The target is a sulfurtransferase of the TusA family, from the archaeal family Sulfolobaceae.

Target sequence: MSFTVDLDKDICGSNVIDALFPNENIVYKISKNNPYFQYIKNNFKIEIIKDEGDVVYFKILTTG

Starting design, a 91-residue minibinder: HRLRRAQRRLRRIVARMERALRQAPSERKIRAIERVIRRSRRLQRRVERLLRRDPNSSSLRFLRSRVNFLIAFSEHELADTRAALAALLAQ

Predicted starting complex, target first:
Amino acid sequence: MSFTVDLDKDICGSNVIDALFPNENIVYKISKNNPYFQYIKNNFKIEIIKDEGDVVYFKILTTG
Amino acid sequence: HRLRRAQRRLRRIVARMERALRQAPSERKIRAIERVIRRSRRLQRRVERLLRRDPNSSSLRFLRSRVNFLIAFSEHELADTRAALAALLAQ
């Protein structure tokens, strides 16, 4: 049903740039210490799906 | 229709950034990312003007979020590119 995109494996930034066009069926995986996680949190509303301590799984909400 | 034009401008800026990211660290890559940031800041100002006219538009608020993230992302990549180039020149 949902697809997981791993933002830590984004060597060229292409997966992170895809977050600009989120789909509600996409779940993003990122290490909490990745600076892009802070940029995402600062600019998007997100819903935490699962928190594994070092890594979070979340959706980007398109409402604002 | 102003919303659709602004969304198309975002897509074009993103395409420019995608091309820039494929380049190796160089002065050319730095200038390409700097151009992306300038275009994104102009678009940011346009989106803020549209929001003053229609503050409750969820589409405009989301567009603002996307432009703001693109700026933060591009500034981070610019800093990384500058650091990578400096490391290569020190070898």

The site is mostly helical and largely hydrophobic. Target V16, I17 and L20 form one part, P35, Y36, Y39, I40 and N43 form another, and loops add G13, F21, P22, F44 and T62. Binder helix 3 spans both parts, while helix 1 lies against target G13, I17 and F21. Every structure and outcome here comes from prediction, and no binding has been measured. All swaps are in the binder, and each variant is built on and compared with the best design so far.

## Variant 1

R61→H/N68→H ranks lower than the start. Both positions are on the fringe of the helix 3 interface. R61 grazes target T63 and G64, whereas H61 holds no lasting contact, and residue 68 only brushes target N43 either way. Such faint contacts do not explain the drop.

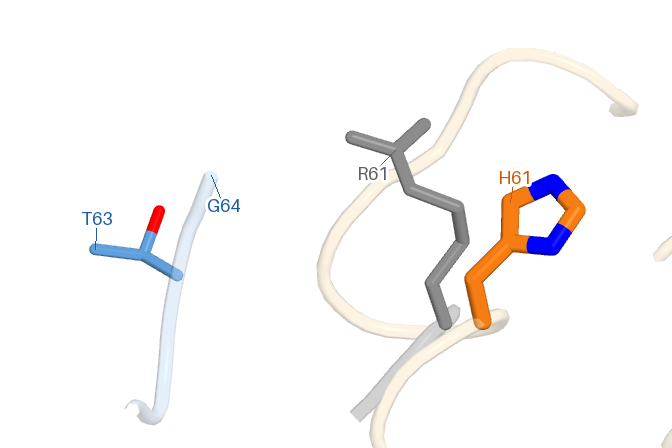
R61→H beside target T63 and G64, with the old side chain in gray, the new one in orange and target residues in blue. In every panel, a dashed line is a polar contact in that particular model; the text goes by what most predictions agree on, which may be fewer bonds.

## Variant 2

M17→F/F62→W ranks far lower, and the binder can no longer be placed reliably. In the start, M17 on helix 1 rests on target I17, and F62 on helix 3 sits against target P22, F44 and T62. Both swaps add bulk, so crowding at either spot is a plausible cause.

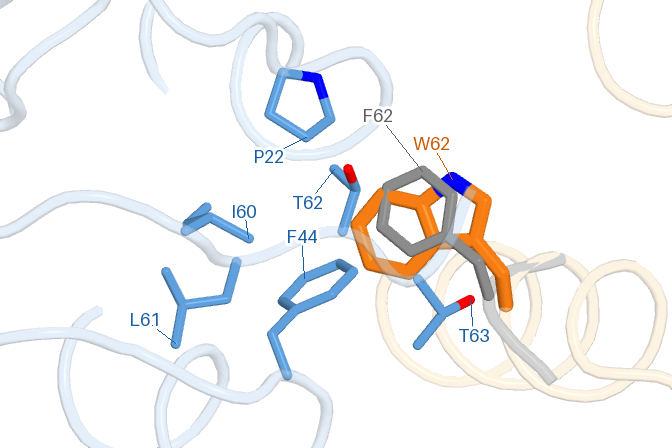
F62→W among target P22, F44 and T62.

## Variant 3

With R61→V/F69→S, the design ranks far lower and its docking becomes uncertain. R61 is peripheral, but F69 reaches from helix 3 into the middle of the site, among target V16, L20, Y39, I40, N43 and F44. A small polar serine probably leaves this hydrophobic hollow unfilled.

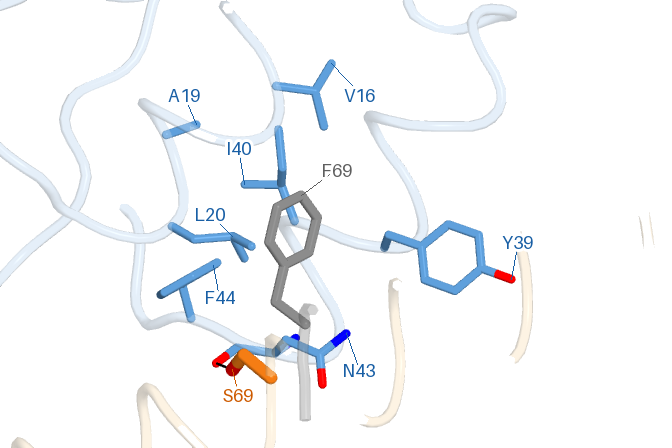
F69→S surrounded by target V16, L20, Y39, I40, N43 and F44.

## Variant 4

L70→R/A72→L ranks far lower, with no dependable model of the complex. On helix 3, L70 normally meets target L20, and A72 lies against target Y39. Arginine may bring charge onto a nonpolar surface, or leucine may need more room than the tyrosine allows.

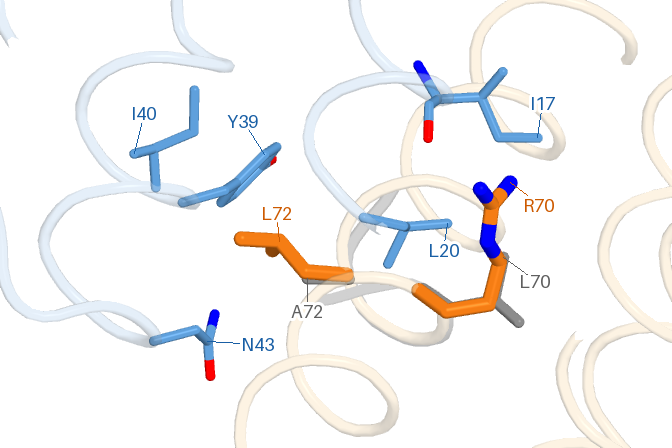
L70→R/A72→L overlaid on the earlier design's pose, near target L20 and Y39.

## Variant 5

R66→Q/A79→R ranks higher and becomes the best design so far. Q66 keeps the hydrogen bond to the backbone of target L20 and the contact with F44, though not arginine's packing against target L20 and F21. Farther along helix 3, R79 hydrogen-bonds to target Y39, where alanine had no stable partner. Binder L10 also settles against target F21. The added contacts may account for the gain, but neither swap is tested alone.

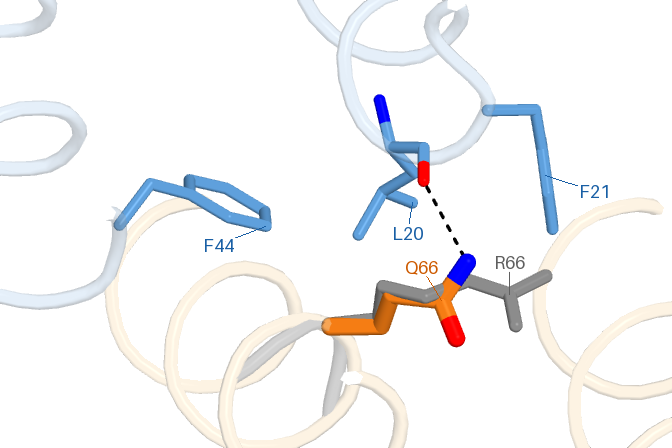
R66→Q next to target L20, F21 and F44.

## Variant 6

F62→Y/N68→L ranks lower than variant 5. Y62 covers target P22, F44 and T62 just as phenylalanine does, and L68, like asparagine, only skims target N43. The contacts offer no explanation, though burying a hydroxyl or exposing a leucine could carry a cost.

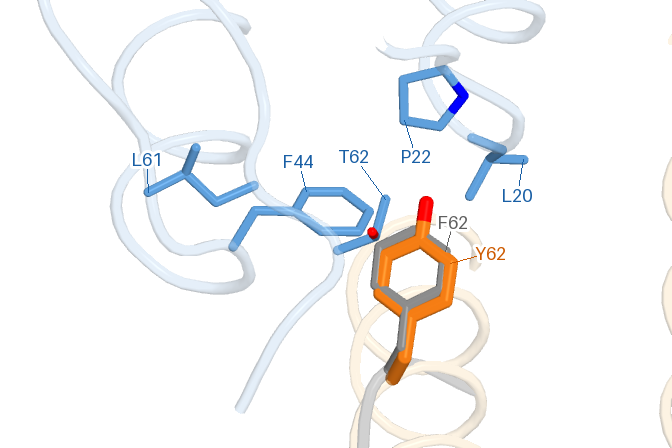
F62→Y against target P22, F44 and T62.

## Variant 7

The pair R11→M/F69→R ranks far lower and leaves the binder's position unresolved. R11 on helix 1 had been leaning on target F21. The likelier problem is at 69, where a charged side chain replaces the ring seated among target L20, I40 and F44.

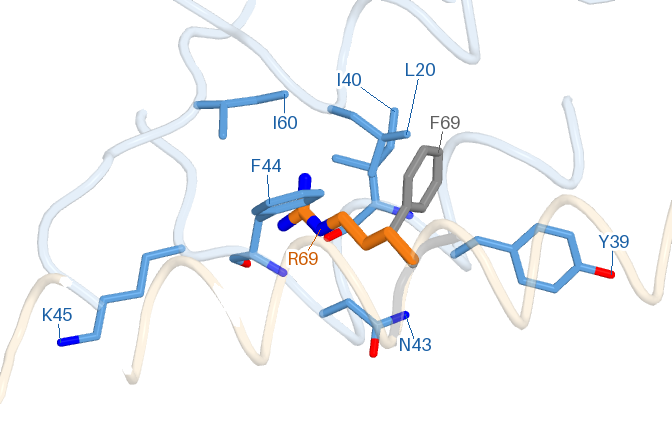
F69→R overlaid on the earlier design's pose, among target L20, Y39, I40, N43 and F44.

## Variant 8

M17→T/Q66→W ranks far lower, yielding no trustworthy pose. Threonine may be too short to replace methionine on target I17, and it is less suited to a helix. Tryptophan may not fit where Q66 bonds to the backbone of target L20.

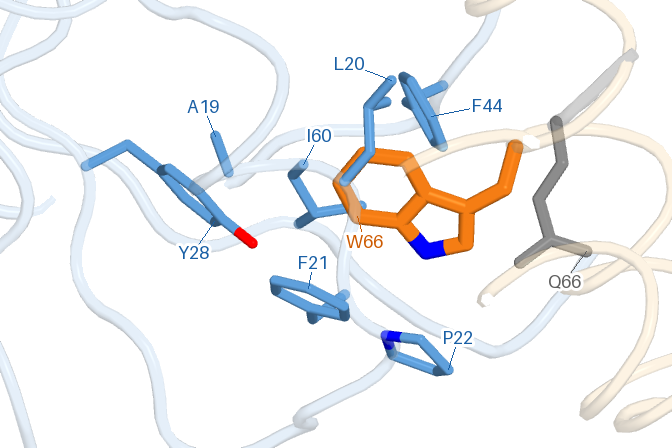
Q66→W near target L20, F21, P22 and F44.

## Variant 9

The design carrying F62→S/F73→Y ranks far lower. S62 trades packing against target P22, F44 and T62 for a hydrogen bond to T63. On the same helix, Y73 retains target V16, I17 and Y36 and now bonds to the backbone of G13. Binder V14 and M17 lose target I17, and binder Q66 loses target F44. The new hydrogen bonds apparently cannot repay the lost hydrophobic packing.

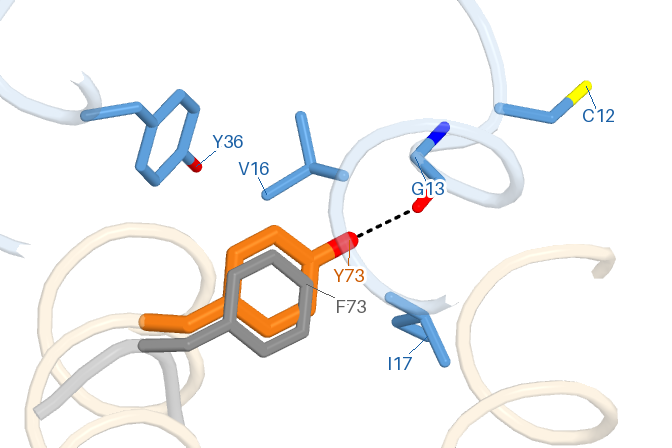
F73→Y beside target G13, V16, I17 and Y36.

## Variant 10

H1→S/E18→R ranks higher than variant 5, and both swaps are carried forward. E18 on helix 1 holds a negative charge close to target D18. Arginine turns that pairing into a salt bridge while still resting on target I17. Binder residue 1 makes no lasting contact in either form, so the charge reversal is the likelier contributor, although it is not isolated.

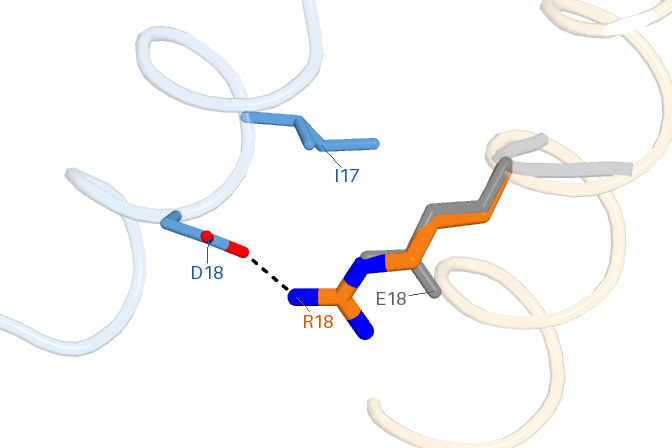
E18→R facing target I17 and D18.

## Variant 11

Against variant 10, L21→V/H76→E ranks lower. On helix 1, L21 lightly touches target C12, G13 and I17, while valine grazes only C12. On helix 3, E76 keeps histidine's contacts with target Y36 and Y39, including the hydrogen bond to Y39, but loses P35. Binder Q66, which packs against target L20 in variant 10, no longer does so. Thinner packing may explain the result.

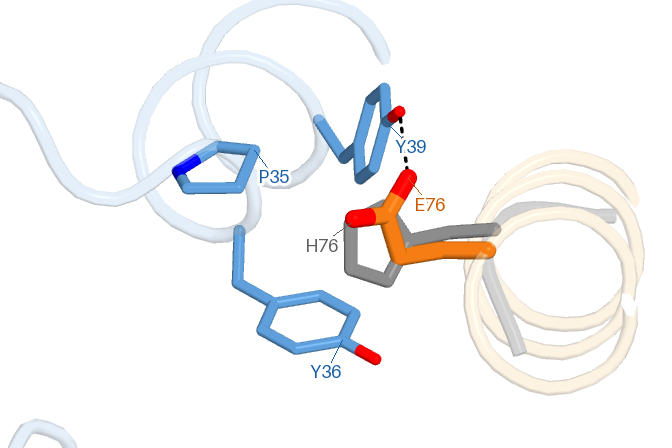
H76→E alongside target P35, Y36 and Y39.

## Variant 12

Q66→E/F69→G ranks far lower, and no clear binding mode emerges. Glutamate lacks the amide with which Q66 can donate a hydrogen bond to the backbone of target L20. Glycine removes the central ring and tends to loosen helices. Either change could be enough.

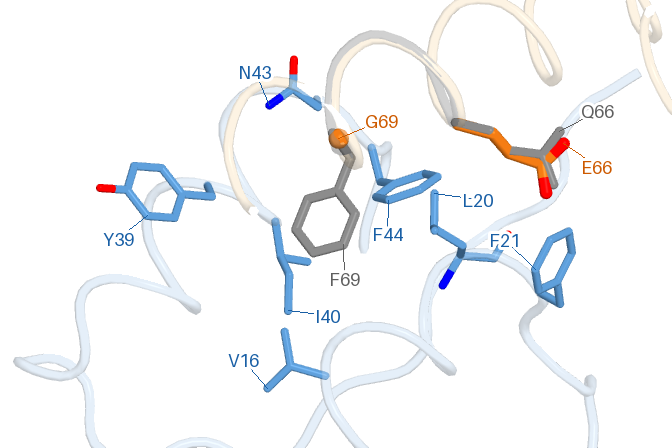
Q66→E/F69→G overlaid on the earlier design's pose, with target V16, L20, Y39 and F44.

## Variant 13

S65→T/A72→Q leaves the ranking about the same and is not kept. On helix 3, T65 still meets target F44 but packs against N43 instead of bonding to its backbone. Q72 stays on target Y39 and adds its own hydrogen bond to N43, while binder Q66 loses target F44. Gains and losses seem to cancel.

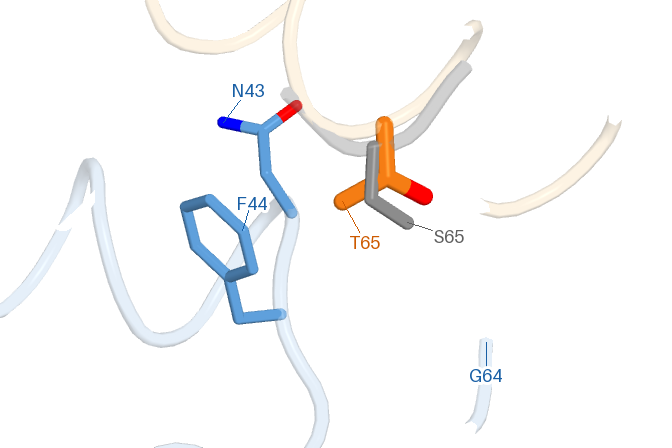
S65→T beside target N43 and F44.

## Variant 14

With F62→S/Q66→M, the design ranks far lower. S62 merely brushes target T63, giving up the ring's hold on target P22, F44 and T62. M66 still touches target L20 but loses both the backbone hydrogen bond and target F44, and binder L10 comes off target F21. Serine at 62 is shared with variant 9, which suggests that the missing ring matters.

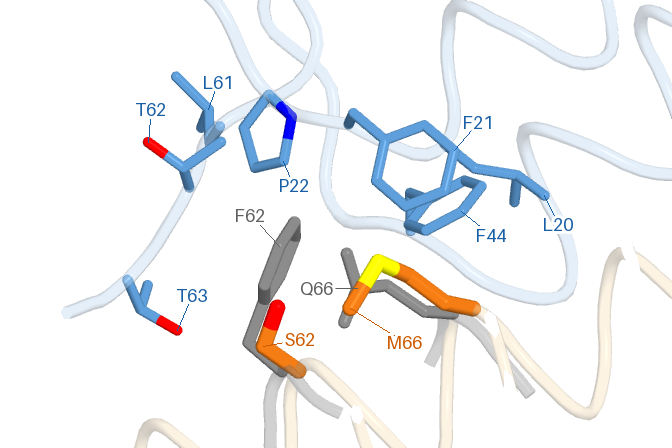
F62→S/Q66→M near target L20, P22, F44, T62 and T63.

## Variant 15

R28→E/S58→R ranks about level with variant 10, which remains the best design so far. Residue 28, on helix 2, has no persistent target contact before or after. On helix 3, R58 rests on target G64, where serine only skimmed T63 and G64. This edge contact appears to add little.

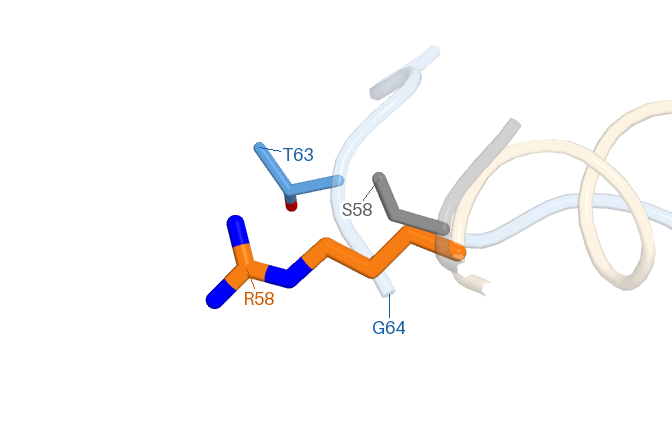
S58→R next to target T63 and G64.

## Variant 16

L70→Y/R79→Q ranks lower. Y70 meets target L20 as leucine does, but Q79 drops the hydrogen bond to target Y39, and binder M17 loses target I17. Glutamine may be too short to reach, and the larger tyrosine may disturb the neighboring helix 1.

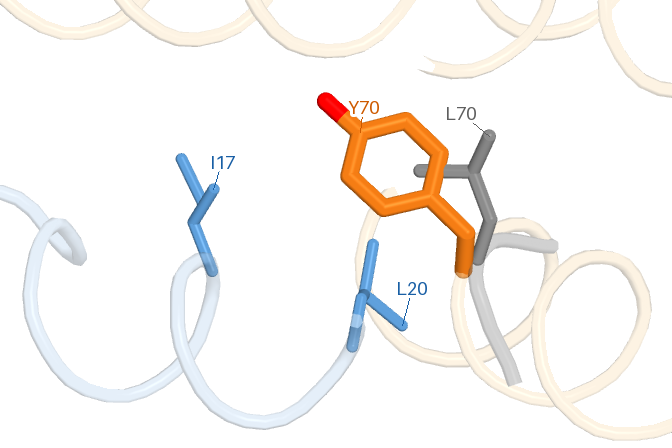
L70→Y by target I17 and L20.

## Variant 17

F73→V/E77→W ranks far higher, replacing variant 10 as the best design so far. F73 had covered target G13, V16, I17 and Y36, whereas the smaller V73 touches V16 and Y39. One turn along helix 3, W77 hydrogen-bonds to target Y36, as glutamate did, and also lies against target G13 and V16. Valine plausibly makes room for the indole, which can approach closely where the target's glycine has no side chain. The gain belongs to the pair.

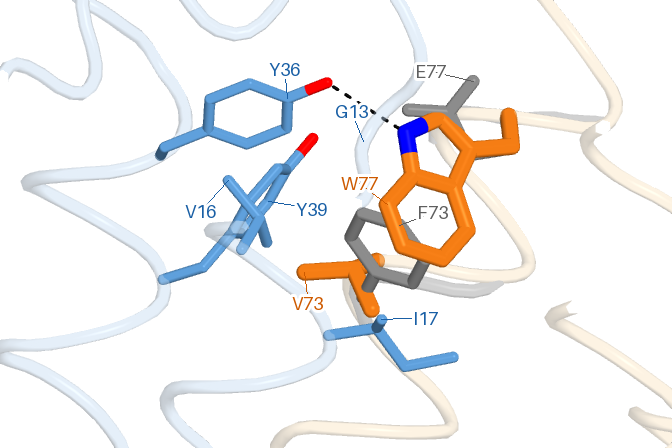
F73→V/E77→W among target G13, V16, I17, Y36 and Y39.

## Variant 18

R11→I/R18→L ranks lower than variant 17. I11 and L18 preserve the contacts with target F21 and I17, respectively, and binder V73 gains target Y36. The salt bridge to target D18 disappears, however, which fits the inference from variant 10 that a positive charge helps here.

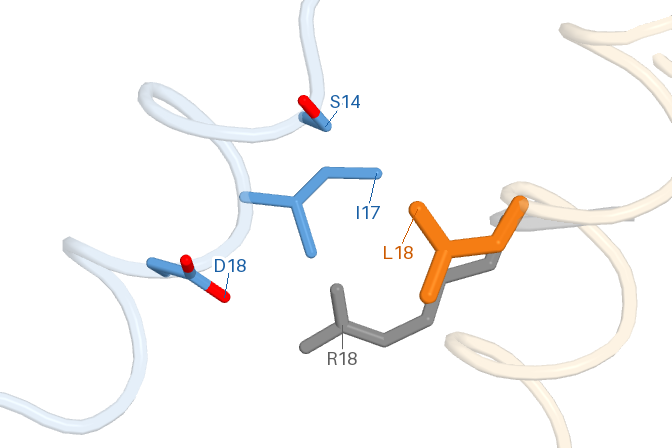
R18→L near target S14, I17 and D18.

## Final design and lessons

Variant 17 is the best overall, ranking far higher than the start with a confidently predicted interface. It carries H1→S/E18→R/R66→Q/F73→V/E77→W/A79→R.

Final sequence: SRLRRAQRRLRRIVARMRRALRQAPSERKIRAIERVIRRSRRLQRRVERLLRRDPNSSSLRFLRSQVNFLIAVSEHWLRDTRAALAALLAQ

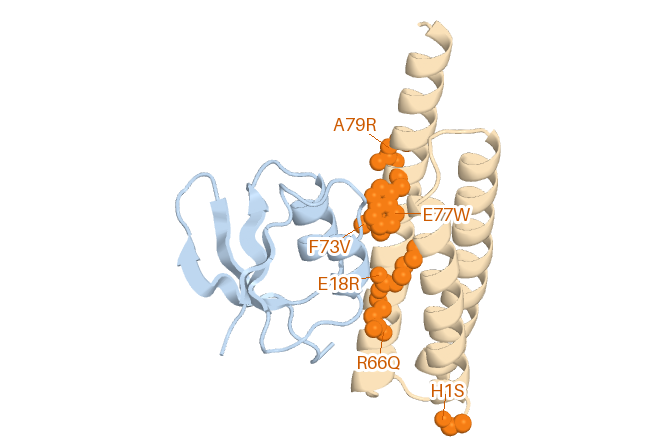
The whole final complex, with the target in pale blue, the binder in pale orange and side chains that differ from the start as orange spheres.

Because the swaps come in pairs, preferences at single positions are inferences. The predictions favor a hydrophobic center on binder helix 3, with phenylalanine at 69 between target L20, I40 and F44, another at 62 against target P22 and F44, and leucine at 70 on target L20. Farther along, they favor a compact valine at 73 together with tryptophan at 77 over target G13 and V16. Helix 1 adds cover for target I17 and F21 through binder L10, R11, V14 and M17.

Around this center, the favored polar residues each have a partner: glutamine at 66 for the backbone of target L20, histidine at 76 and arginine at 79 for target Y39, and arginine at 18 for target D18. Binder positions 28, 58 and 65 appear more forgiving. The predictions argue against small or charged residues at 69, serine or larger rings at 62, arginine or tyrosine at 70, and an acidic side chain facing target D18.